Walking a Nanobody Across the Surface of HupD

The target is HupD, a hydrogenase expression/formation protein from Pseudomonadota; proteins of this family are proteases that help mature the large subunit of nickel-iron hydrogenases. The binder is a nanobody, a single antibody domain that reaches its target mainly through three loops, CDR1 to CDR3. Every structure and every binding effect described here is computed, not measured in a laboratory.

Target sequence: MAGLVPAIHAVPPRKAPDLWHGMDARIKSGHDGIRRPFILMDSQAMRIVVLGVGNILLSDEGIGVHAVNRLVELYDLPEEVEVIDGGTSGMDCLDQVSEADYLIIADCMRSKKEPGTITRLTDDQIPAFFKTRISPHQVGLSDMLGALNFHDMMPKNIVLYGVEPLSFDLSMEPTPIVGARLPELVELLAGELAEIGIAVAKKAA

Starting binder sequence: QVQLVESGGGLVQAGGSLRLSCAASGFTVIDYPMAWYRQAPGKEREWVAAIAADTDDTKYADSVKGRFTISRDNAKNTVYLQMNSLKPEDTAVYYCYVNVGSQYWGQGTQVTVSA

Folding the sequences together gives this model.
């Protein structure tokens, strides 16, 4: 719970969309639309992507994926929120991320801070960070964002939560120091959704 | 394109052995860490064993240490799970897993251990 509120600086909440009258006609008509595709022509429909990045076989490198999986375990999320395990690159997710209203990313991030430190970056801070600190583990995410930027298809709002790792050794568990921050990271992700105006209700146990 | 195909499951009596295979295509198994998971009916999927990229470093869940061995054959691009001293609680669908840019799961192979 610590750090949940102070770590989130004022991205102004977007107004709740007029949810609705973006009628489901396109779901039925589609394209290959039979499988719940959502290409919405109404500008009032909000698209939110929560993307976890990392490799869960390599200890702290998987912390972003653990966080988004845990978010889905703990919370009922509405249909406009898509939660994705992006693997180590996110490049397979370009279509889902392209032009989203919000992209919220969880990943590990080496920034020369103590292991377990959670850092929040938004919008222009993210490319600036990658220009100075690209590691092999970050190349895929940087490439995904670069491709979106080149094609003028960036999400309207981007937030990256990075957790400083201690170890990338073979292990299914984060290190104790980084793993202890997982509950806080999950609450920060849920908090971003709440700031947007998304109803984020914990699941009934 | 990345694909994982498990095989080698079946019915076996307690105390018996099976070897599972995970044939991989679209990547080279020595270049990525890989793992076996399993899922018993009504339970969450749980990790069983993992093998490191480039080395023979391995890790095992406590419930299978000393009984199961993960290995790979680089020439066949295949990862194995040798399961010895099987117990009824090892009954599950076993899945192979890799993260090669994206995460990939096989379709699974059923292991059933009778008393």
């Amino acid at each position: 719970m610590a750090g949940l509120v102070p770590a989130i600086h004022a991205v102004p909440p977007r107004k709740a969309p007029d949810l609705w009258h973006g009628m489901d006609a396109r779901i039925k008509s589609g394209h290959d639309g039979i499988r719940r595709p959502f290409i919405l022509m109404d500008s009032q429909a909000m698209r939110i992507v929560v993307l976890g990045v990392g490799n869960i076989l390599l200890s702290d490198e998987g912390i972003g994926v653990h966080a988004v999986n845990r978010l889905v375990e703990l919370y009922d999320l509405p249909e406009e929120v898509e939660v994705i395990d992006g693997g180590t690159s996110g490049m397979d997710c370009l279509d889902q991320v392209s032009e989203a209203d919000y992209l919220i990313i969880a990943d590990c991030m080496r920034s020369k801070k103590e292991p377990g430190t959670i850092t929040r970056l938004t919008d222009d801070q993210i490319p600036a960070f990658f220009k100075t600190r690209i590691s092999p583990h970050q190349v895929g995410l940087s490439d995904m964002l670069g491709a979106l930027n080149f094609h003028d298809m960036m999400p309207k709002n981007i937030v990256l939560y990075g957790v400083e790792p201690l170890s990338f050794d073979l292990s299914m568990e984060p290190t104790p120091i980084v793993g202890a921050r997982l509950p806080e990271l999950v609450e920060l992700l849920a908090g971003e959704l709440a700031e947007i105006g998304i109803a984020v209700a914990k699941k009934a146990a | 394109q990345v694909q994982l195909v498990e095989s080698g499951g079946g019915l076996v009596q307690a105390g018996g052995s099976l070897r599972l295979s995970c044939a991989a295509s679209g990547f080279t198994v020595i270049d990525y860490p890989m793992a076996w998971y399993r899922q018993a009916p009504g339970k969450e999927r749980e990790w069983v064993a993992a093998i490191a990229a480039d080395t023979d470093d391995t890790k095992y869940a406590d419930s299978v240490k000393g009984r199961f061995t993960i290995s790979r054959d680089n020439a066949k691009n295949t990862v194995y799970l040798q399961m010895n001293s099987l117990k009824p609680e090892d009954t599950a669908v076993y899945y192979c897993y890799v993260n090669v840019g994206s995460q990939y799961w096989g379709q699974g192979t059923q292991v059933t251990v009778s008393a």

Residues are numbered sequentially along each chain, not by an antibody scheme.

The site on the target is made mostly of loops. One part is greasy: I56, L57 and L58, with L170 and M172 nearby. Beside it runs a more polar stretch, G86 to S89, flanked by the acids D85 and D92. In the starting model, the binder's P33 and A35 (CDR1) and Y97 (CDR3) cover the greasy loop, while A50, A52 and K59 (CDR2) rest against L170. The rest of CDR3 handles the polar side: N99 hydrogen-bonds to the backbone of G54, G101 pairs backbone to backbone with T88 and S89, S102 hydrogen-bonds to D92, and Q103 to D85. Each trial below alters the best design so far, and its substitutions are kept only if the prediction improves.

The first trial combines M34V, T58V, Y97S and G101S. If these four are introduced into the binder, binding to the target is predicted to weaken greatly, so none is kept. Before the change, Y97 lies against I56 and L57, G101 makes its backbone pairing, and M34 and T58 only graze L57 and L170. The modelled complex is no longer reliable afterwards, so there are no new contacts to read. One plausible factor is that serine at 97 gives up a large aromatic surface over a greasy patch, but the trial cannot separate the four.

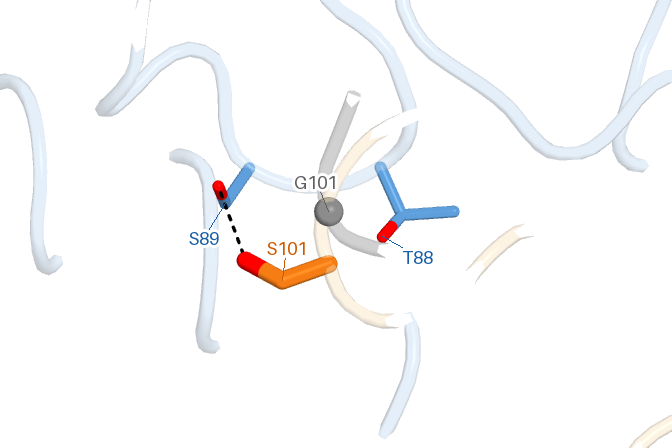
Close-up of G101S near the target's T88 and S89, with the old side chain gray, the new one orange and the target's residues blue. Only one of the repeated predictions is pictured each time, with dashes for its possible hydrogen bonds; a bond that most other predictions lack is treated as absent in the text.

The second trial pairs N99T with Y104V, both in CDR3. This variant is predicted to show stronger binding than the best design so far, and both substitutions are carried forward. That is instructive, because the contact list does not obviously improve: T99 loses the hydrogen bond to the G54 backbone and the contact with N55, keeps G87 and gains T88. Y104 had only a marginal contact with D92, and V104 has no steady one. The contacts do not explain the gain.

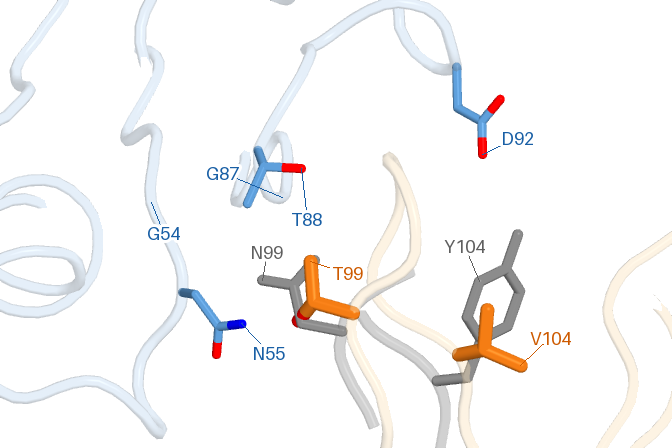
Close-up of N99T and Y104V, with G54, N55, G87, T88 and D92 of the target drawn.

The third trial brings together I51F, D57L, G101Y and S102R. Modelling suggests that with these changes the binder loses affinity for the target, and the best design so far stands. Yet several contacts look attractive: L57 of the binder now lies against the target's L170, and R102 forms a salt bridge with D92. Y101 keeps its backbone pairing with T88 and S89, and F51 touches L170 as lightly as I51 did. Against this, Q103 loses a hydrogen bond to the backbone of D85. The lesson is modest: a new salt bridge does not guarantee a better prediction.

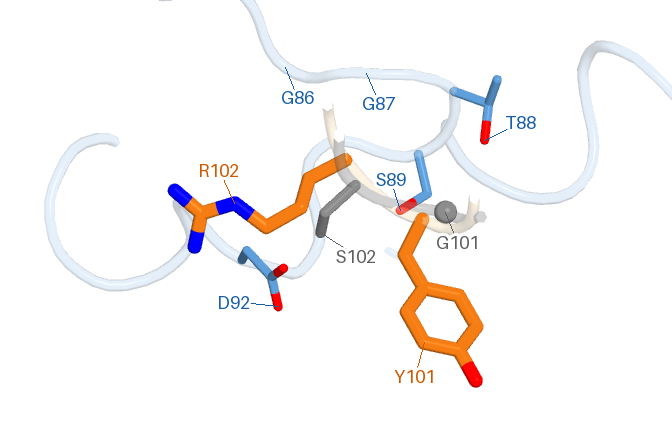
Close-up of G101Y and S102R, with G86, G87, T88, S89 and D92 of the target drawn.

The fourth trial is the single substitution Q103S. Its predicted effect is favorable for binding, and S103 is carried forward. Q103 had reached the backbone of D85 and G87 and lain against D85; S103 keeps a hydrogen bond to D85 alone. Elsewhere in the binder, Y37 now meets L57, A50 meets M172, and T99 regains N55. A likely reading is that the shorter polar side chain still satisfies D85 while letting its neighbors settle closer.

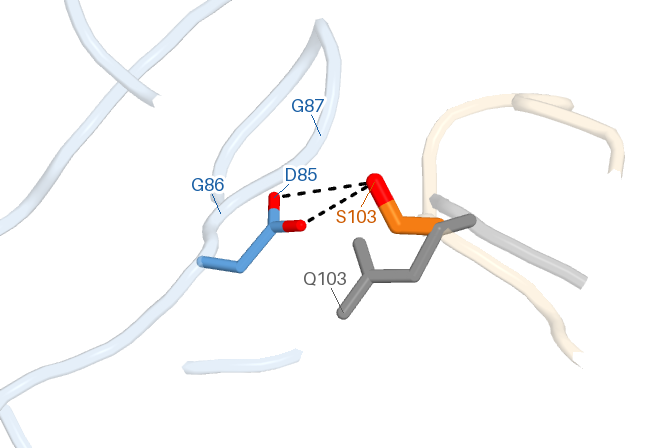
Close-up of Q103S, with D85, G86 and G87 of the target drawn.

The fifth trial places two tyrosines in CDR2, I51Y and K59Y. The binder bearing them is predicted to underperform the best design so far by a wide margin, and neither is kept. K59 had rested along L170, while I51 made only light contact with it. With both replaced, the model gives no trustworthy placement of the binder. Two bulky rings may crowd this small patch, though which one matters more is unknown.

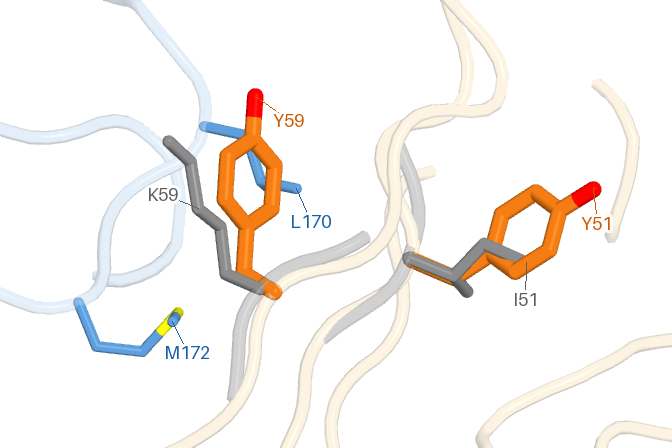
Close-up of K59Y and I51Y laid onto the earlier design's pose, with L170 and M172 of the target drawn.

The sixth trial joins A35M in CDR1 to S102A in CDR3. The binder bearing this pair is expected to stick to the target far worse than the best design so far, which is retained. A35 had sat against L57, and S102 had hydrogen-bonded to D92. The prediction does not settle on a binding mode for the variant. Alanine at 102 cannot make a side-chain hydrogen bond, which may contribute, but the larger methionine changes at the same time.

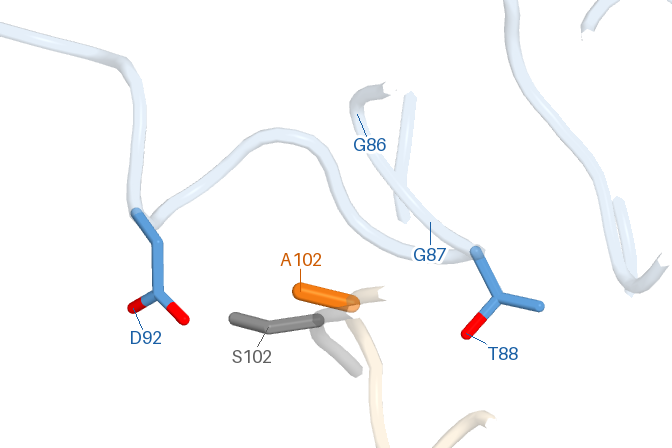
Close-up of S102A laid onto the earlier design's pose, with G86, G87, T88 and D92 of the target drawn.

The seventh trial makes four changes: A35G, D54G, D57E and T99N. If they are introduced together, binding to the target is predicted to improve, and all four are carried forward. N99 again hydrogen-bonds to the G54 backbone, now also to T88, and touches N55 and G87. E57 rests against L170, which D57 barely reached, perhaps because glutamate is longer. G35 keeps only a light contact with L57, and position 54 has no steady contact before or after. The binder's W47 also gains a hydrogen bond to E173. The improvement belongs to the set, not to any one member.

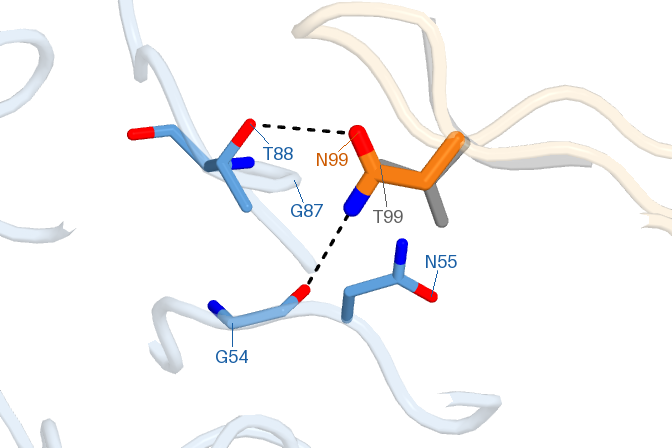
Close-up of T99N, with G54, N55, G87 and T88 of the target drawn.

The eighth trial tests N99H alone. This variant is predicted to show much weaker binding than the best design so far, so asparagine stays. H99 keeps hydrogen bonds to the G54 backbone and to T88, and it still touches N55. It gives up G87 and presses on G54 instead. Since most of the polar contacts survive, the likeliest culprit is the larger ring, though the contacts alone do not account for so large a drop.

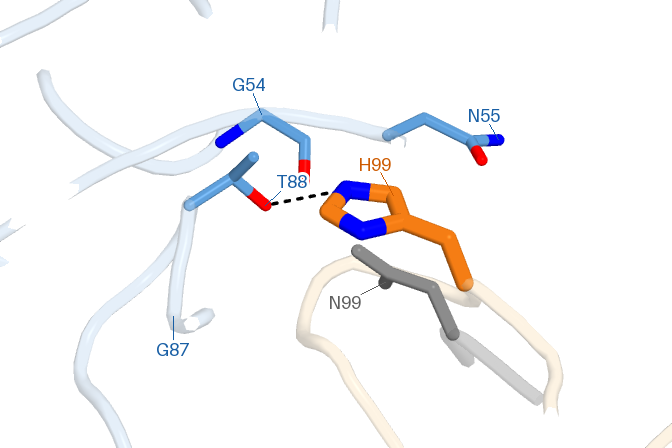
Close-up of N99H, with G54, N55, G87 and T88 of the target drawn.

The ninth trial combines M34T, K59A, Y97F and S102D. Modelling suggests that the binder loses a great deal of affinity for the target, and nothing is carried forward. F97 still covers I56 and L57, A59 still meets L170, and T34 grazes L57 as M34 did. At position 102, however, the hydrogen bond to D92 gives way to two negative charges side by side. That repulsion may help explain why the whole binder shifts and N99 loses G87, but four changes were made at once.

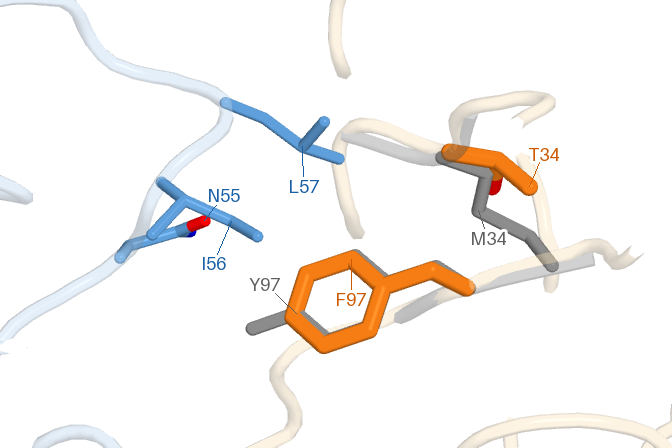
Close-up of Y97F and M34T, with N55, I56 and L57 of the target drawn.

The tenth trial joins P33F to G101S. The predicted effect is strongly unfavorable for binding, and the best design so far is unchanged. P33 had covered L57 and L58, and G101 had paired through its backbone with T88 and S89. No dependable complex is predicted for the variant. Both new side chains are larger than those they replace, so crowding is a reasonable guess at either position.

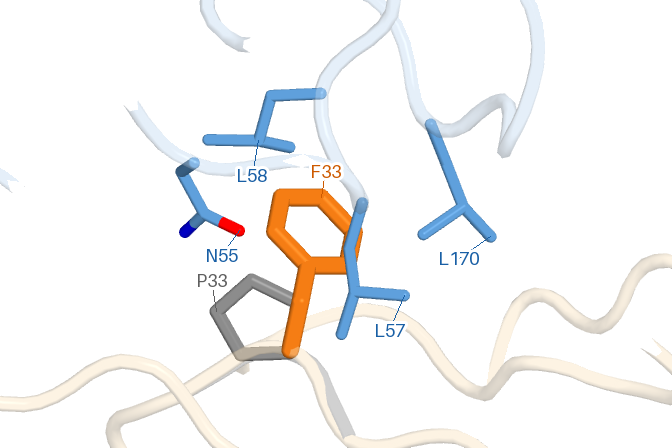
Close-up of P33F laid onto the earlier design's pose, with N55, L57, L58 and L170 of the target drawn.

The eleventh trial changes M34F, E57Q, K59D and Y97R. The binder bearing all four is predicted to underperform the best design so far badly, and they are dropped. Y97 had lain on I56 and L57, while E57 and K59 had both rested against L170. The model cannot place the variant with confidence. Putting a charged arginine where an aromatic ring met greasy residues is one probable problem among the four changes.

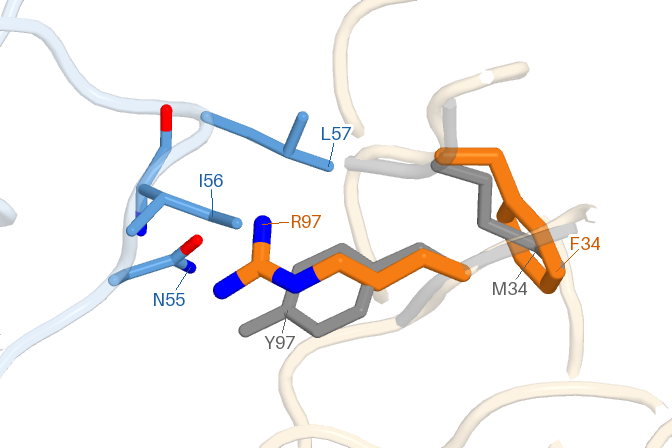
Close-up of Y97R and M34F laid onto the earlier design's pose, with N55, I56 and L57 of the target drawn.

The twelfth trial pairs G35L with K59R. The binder bearing them is expected to stick to the target far worse than the best design so far, so G35 and K59 remain. G35 only brushes L57, and K59 lies along L170. Again the modelled pose is too uncertain to interpret. K59R preserves the positive charge, so charge loss cannot be the reason here; added bulk at 35 may be.

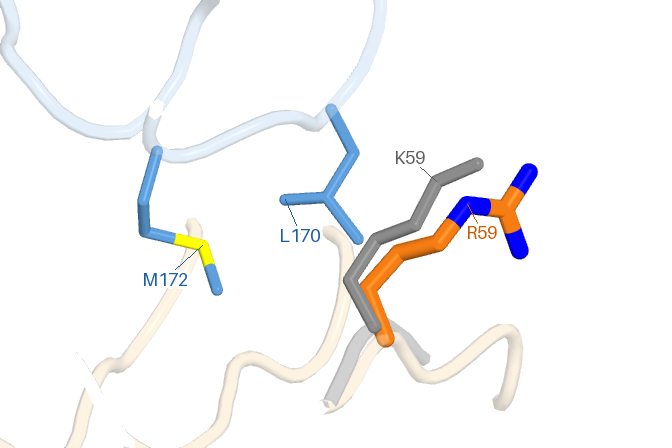
Close-up of K59R laid onto the earlier design's pose, with L170 and M172 of the target drawn.

The thirteenth trial combines P33V with G101Y. If both are introduced, binding to the target is predicted to weaken greatly, and neither is kept. V33 still covers L57 and L58 and even adds L170. Y101 keeps a backbone hydrogen bond to S89 but loses the one to T88, and N99 loses its own bond to T88. The weaker hold on T88 is a likely contributor.

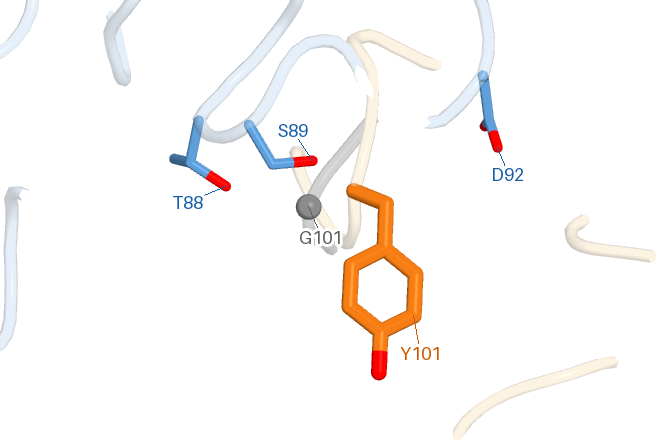
Close-up of G101Y, with T88, S89 and D92 of the target drawn.

The fourteenth trial joins G35S to Y97R. This variant is predicted to show far weaker binding than the best design so far, which stays in place. G35 had barely met L57, whereas Y97 had covered I56 and L57. No reliable pose emerges. Arginine's charge suits this greasy patch poorly, a plausible reason, although serine at 35 is not excluded.

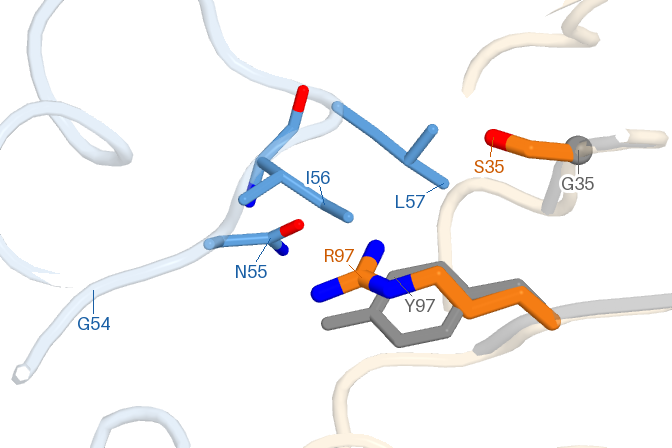
Close-up of Y97R and G35S laid onto the earlier design's pose, with G54, N55, I56 and L57 of the target drawn.

The fifteenth trial changes P33N, T58P, N99D and S103A. Modelling suggests a large loss of affinity for the target, and all four are discarded. N33 trades L58 for L170, and P58 loses its faint touch on L170. D99 still hydrogen-bonds to T88 but no longer to the G54 backbone. A103 cannot replace the side-chain hydrogen bond to D85, and the binder shifts, with E57 leaving L170. The lost polar contacts probably matter, in proportions the trial cannot show.

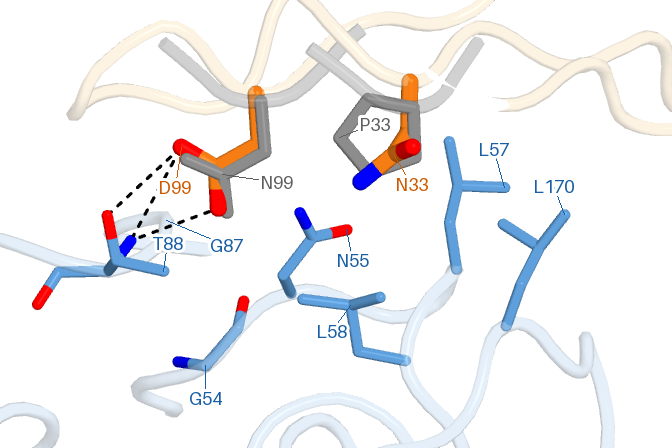
Close-up of N99D and P33N, with G54, N55, L57, L58, G87, T88 and L170 of the target drawn.

The sixteenth trial is A52V alone, in CDR2. Its predicted effect is strongly unfavorable for binding, so alanine stays. V52 actually gains contact with L170, which A52 scarcely met, but E57 loses its own. The extra bulk may push the neighboring glutamate aside: more greasy contact at one position is no gain if it disturbs another.

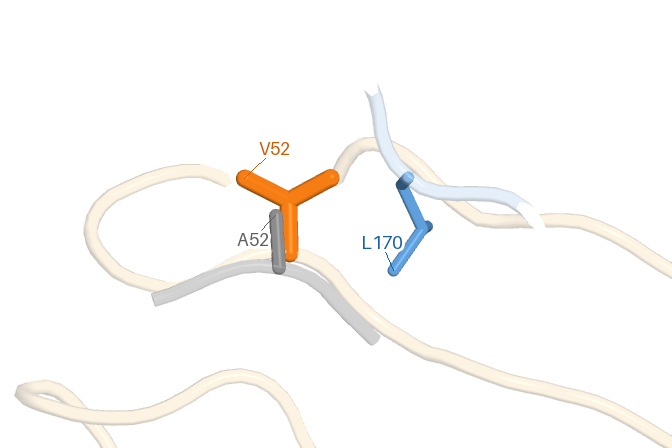
Close-up of A52V, with L170 of the target drawn.

The seventeenth trial pairs E57D with S103Q, returning both positions to their starting residues. The binder bearing them is predicted to underperform the best design so far by a wide margin, and neither is kept. D57 falls back to a slight touch on L170, and Q103 lies against D85 without the hydrogen bond S103 made. Both losses are consistent with the drop, but they cannot be weighed separately.

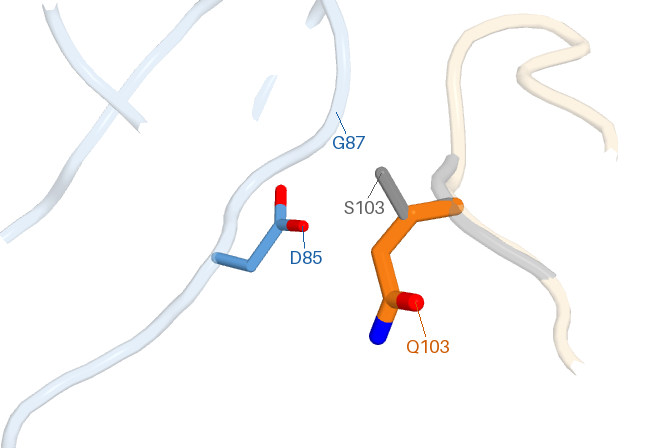
Close-up of S103Q, with D85 and G87 of the target drawn.

The eighteenth trial is G35W alone. The binder bearing it is expected to stick to the target far worse than the best design so far, and glycine is retained. G35 makes only light contact with L57, yet no confident complex is predicted once tryptophan replaces it. The large ring probably does not fit here.

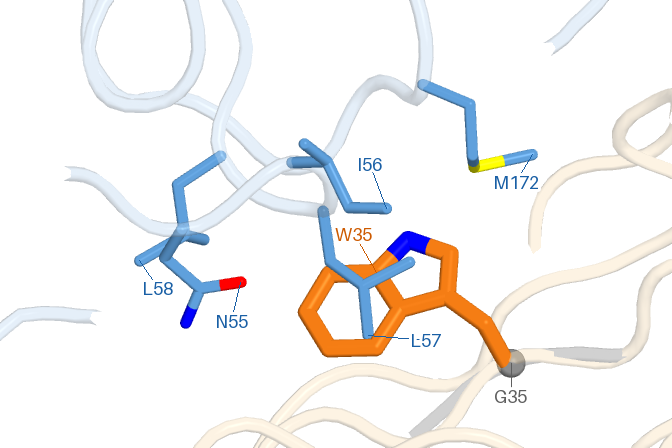
Close-up of G35W laid onto the earlier design's pose, with N55, I56, L57, L58 and M172 of the target drawn.

The overall best is therefore the design from the seventh trial. Relative to the start it carries A35G, D54G, D57E, Q103S and Y104V, with N99 restored, and its predicted binding is far stronger.

Final binder sequence: QVQLVESGGGLVQAGGSLRLSCAASGFTVIDYPMGWYRQAPGKEREWVAAIAAGTDETKYADSVKGRFTISRDNAKNTVYLQMNSLKPEDTAVYYCYVNVGSSVWGQGTQVTVSA

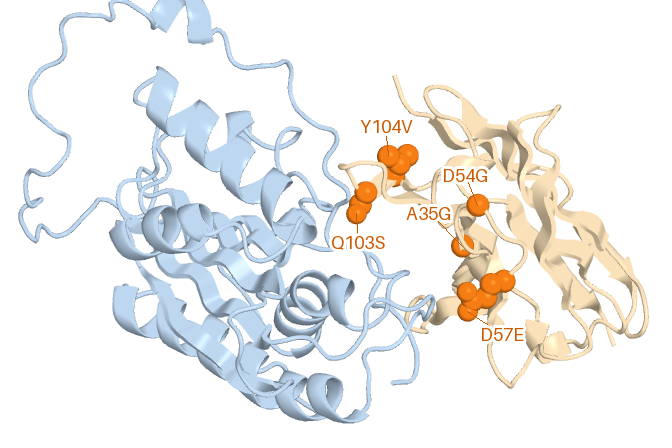
The whole final complex, with the target pale blue, the binder pale orange and the side chains that differ from the start shown as orange spheres.

What does this target want from a binder? On the greasy loop, the predictions favor tyrosine at 97, an aromatic side chain over I56 and L57, and proline at 33; serine, arginine and phenylalanine at 97, and every replacement at 33, appear only in losing combinations. Position 35 should stay small: tryptophan alone is predicted to be very harmful, and methionine and leucine fare badly in company.

Against L170, the predictions favor alanine at 52, lysine at 59 and glutamate at 57, though only the alanine was tested in isolation. On the polar side, they favor asparagine at 99, with histidine clearly worse, and serine at 103, where a short hydrogen-bonding side chain suits D85. Glycine at 101 and serine at 102 are also the safer choices, but their replacements were always tested alongside others. Above all, the predictions favor avoiding bulk in tight spots, charge over the greasy loop and a negative charge facing D92, and they warn against counting on one added contact to improve the whole.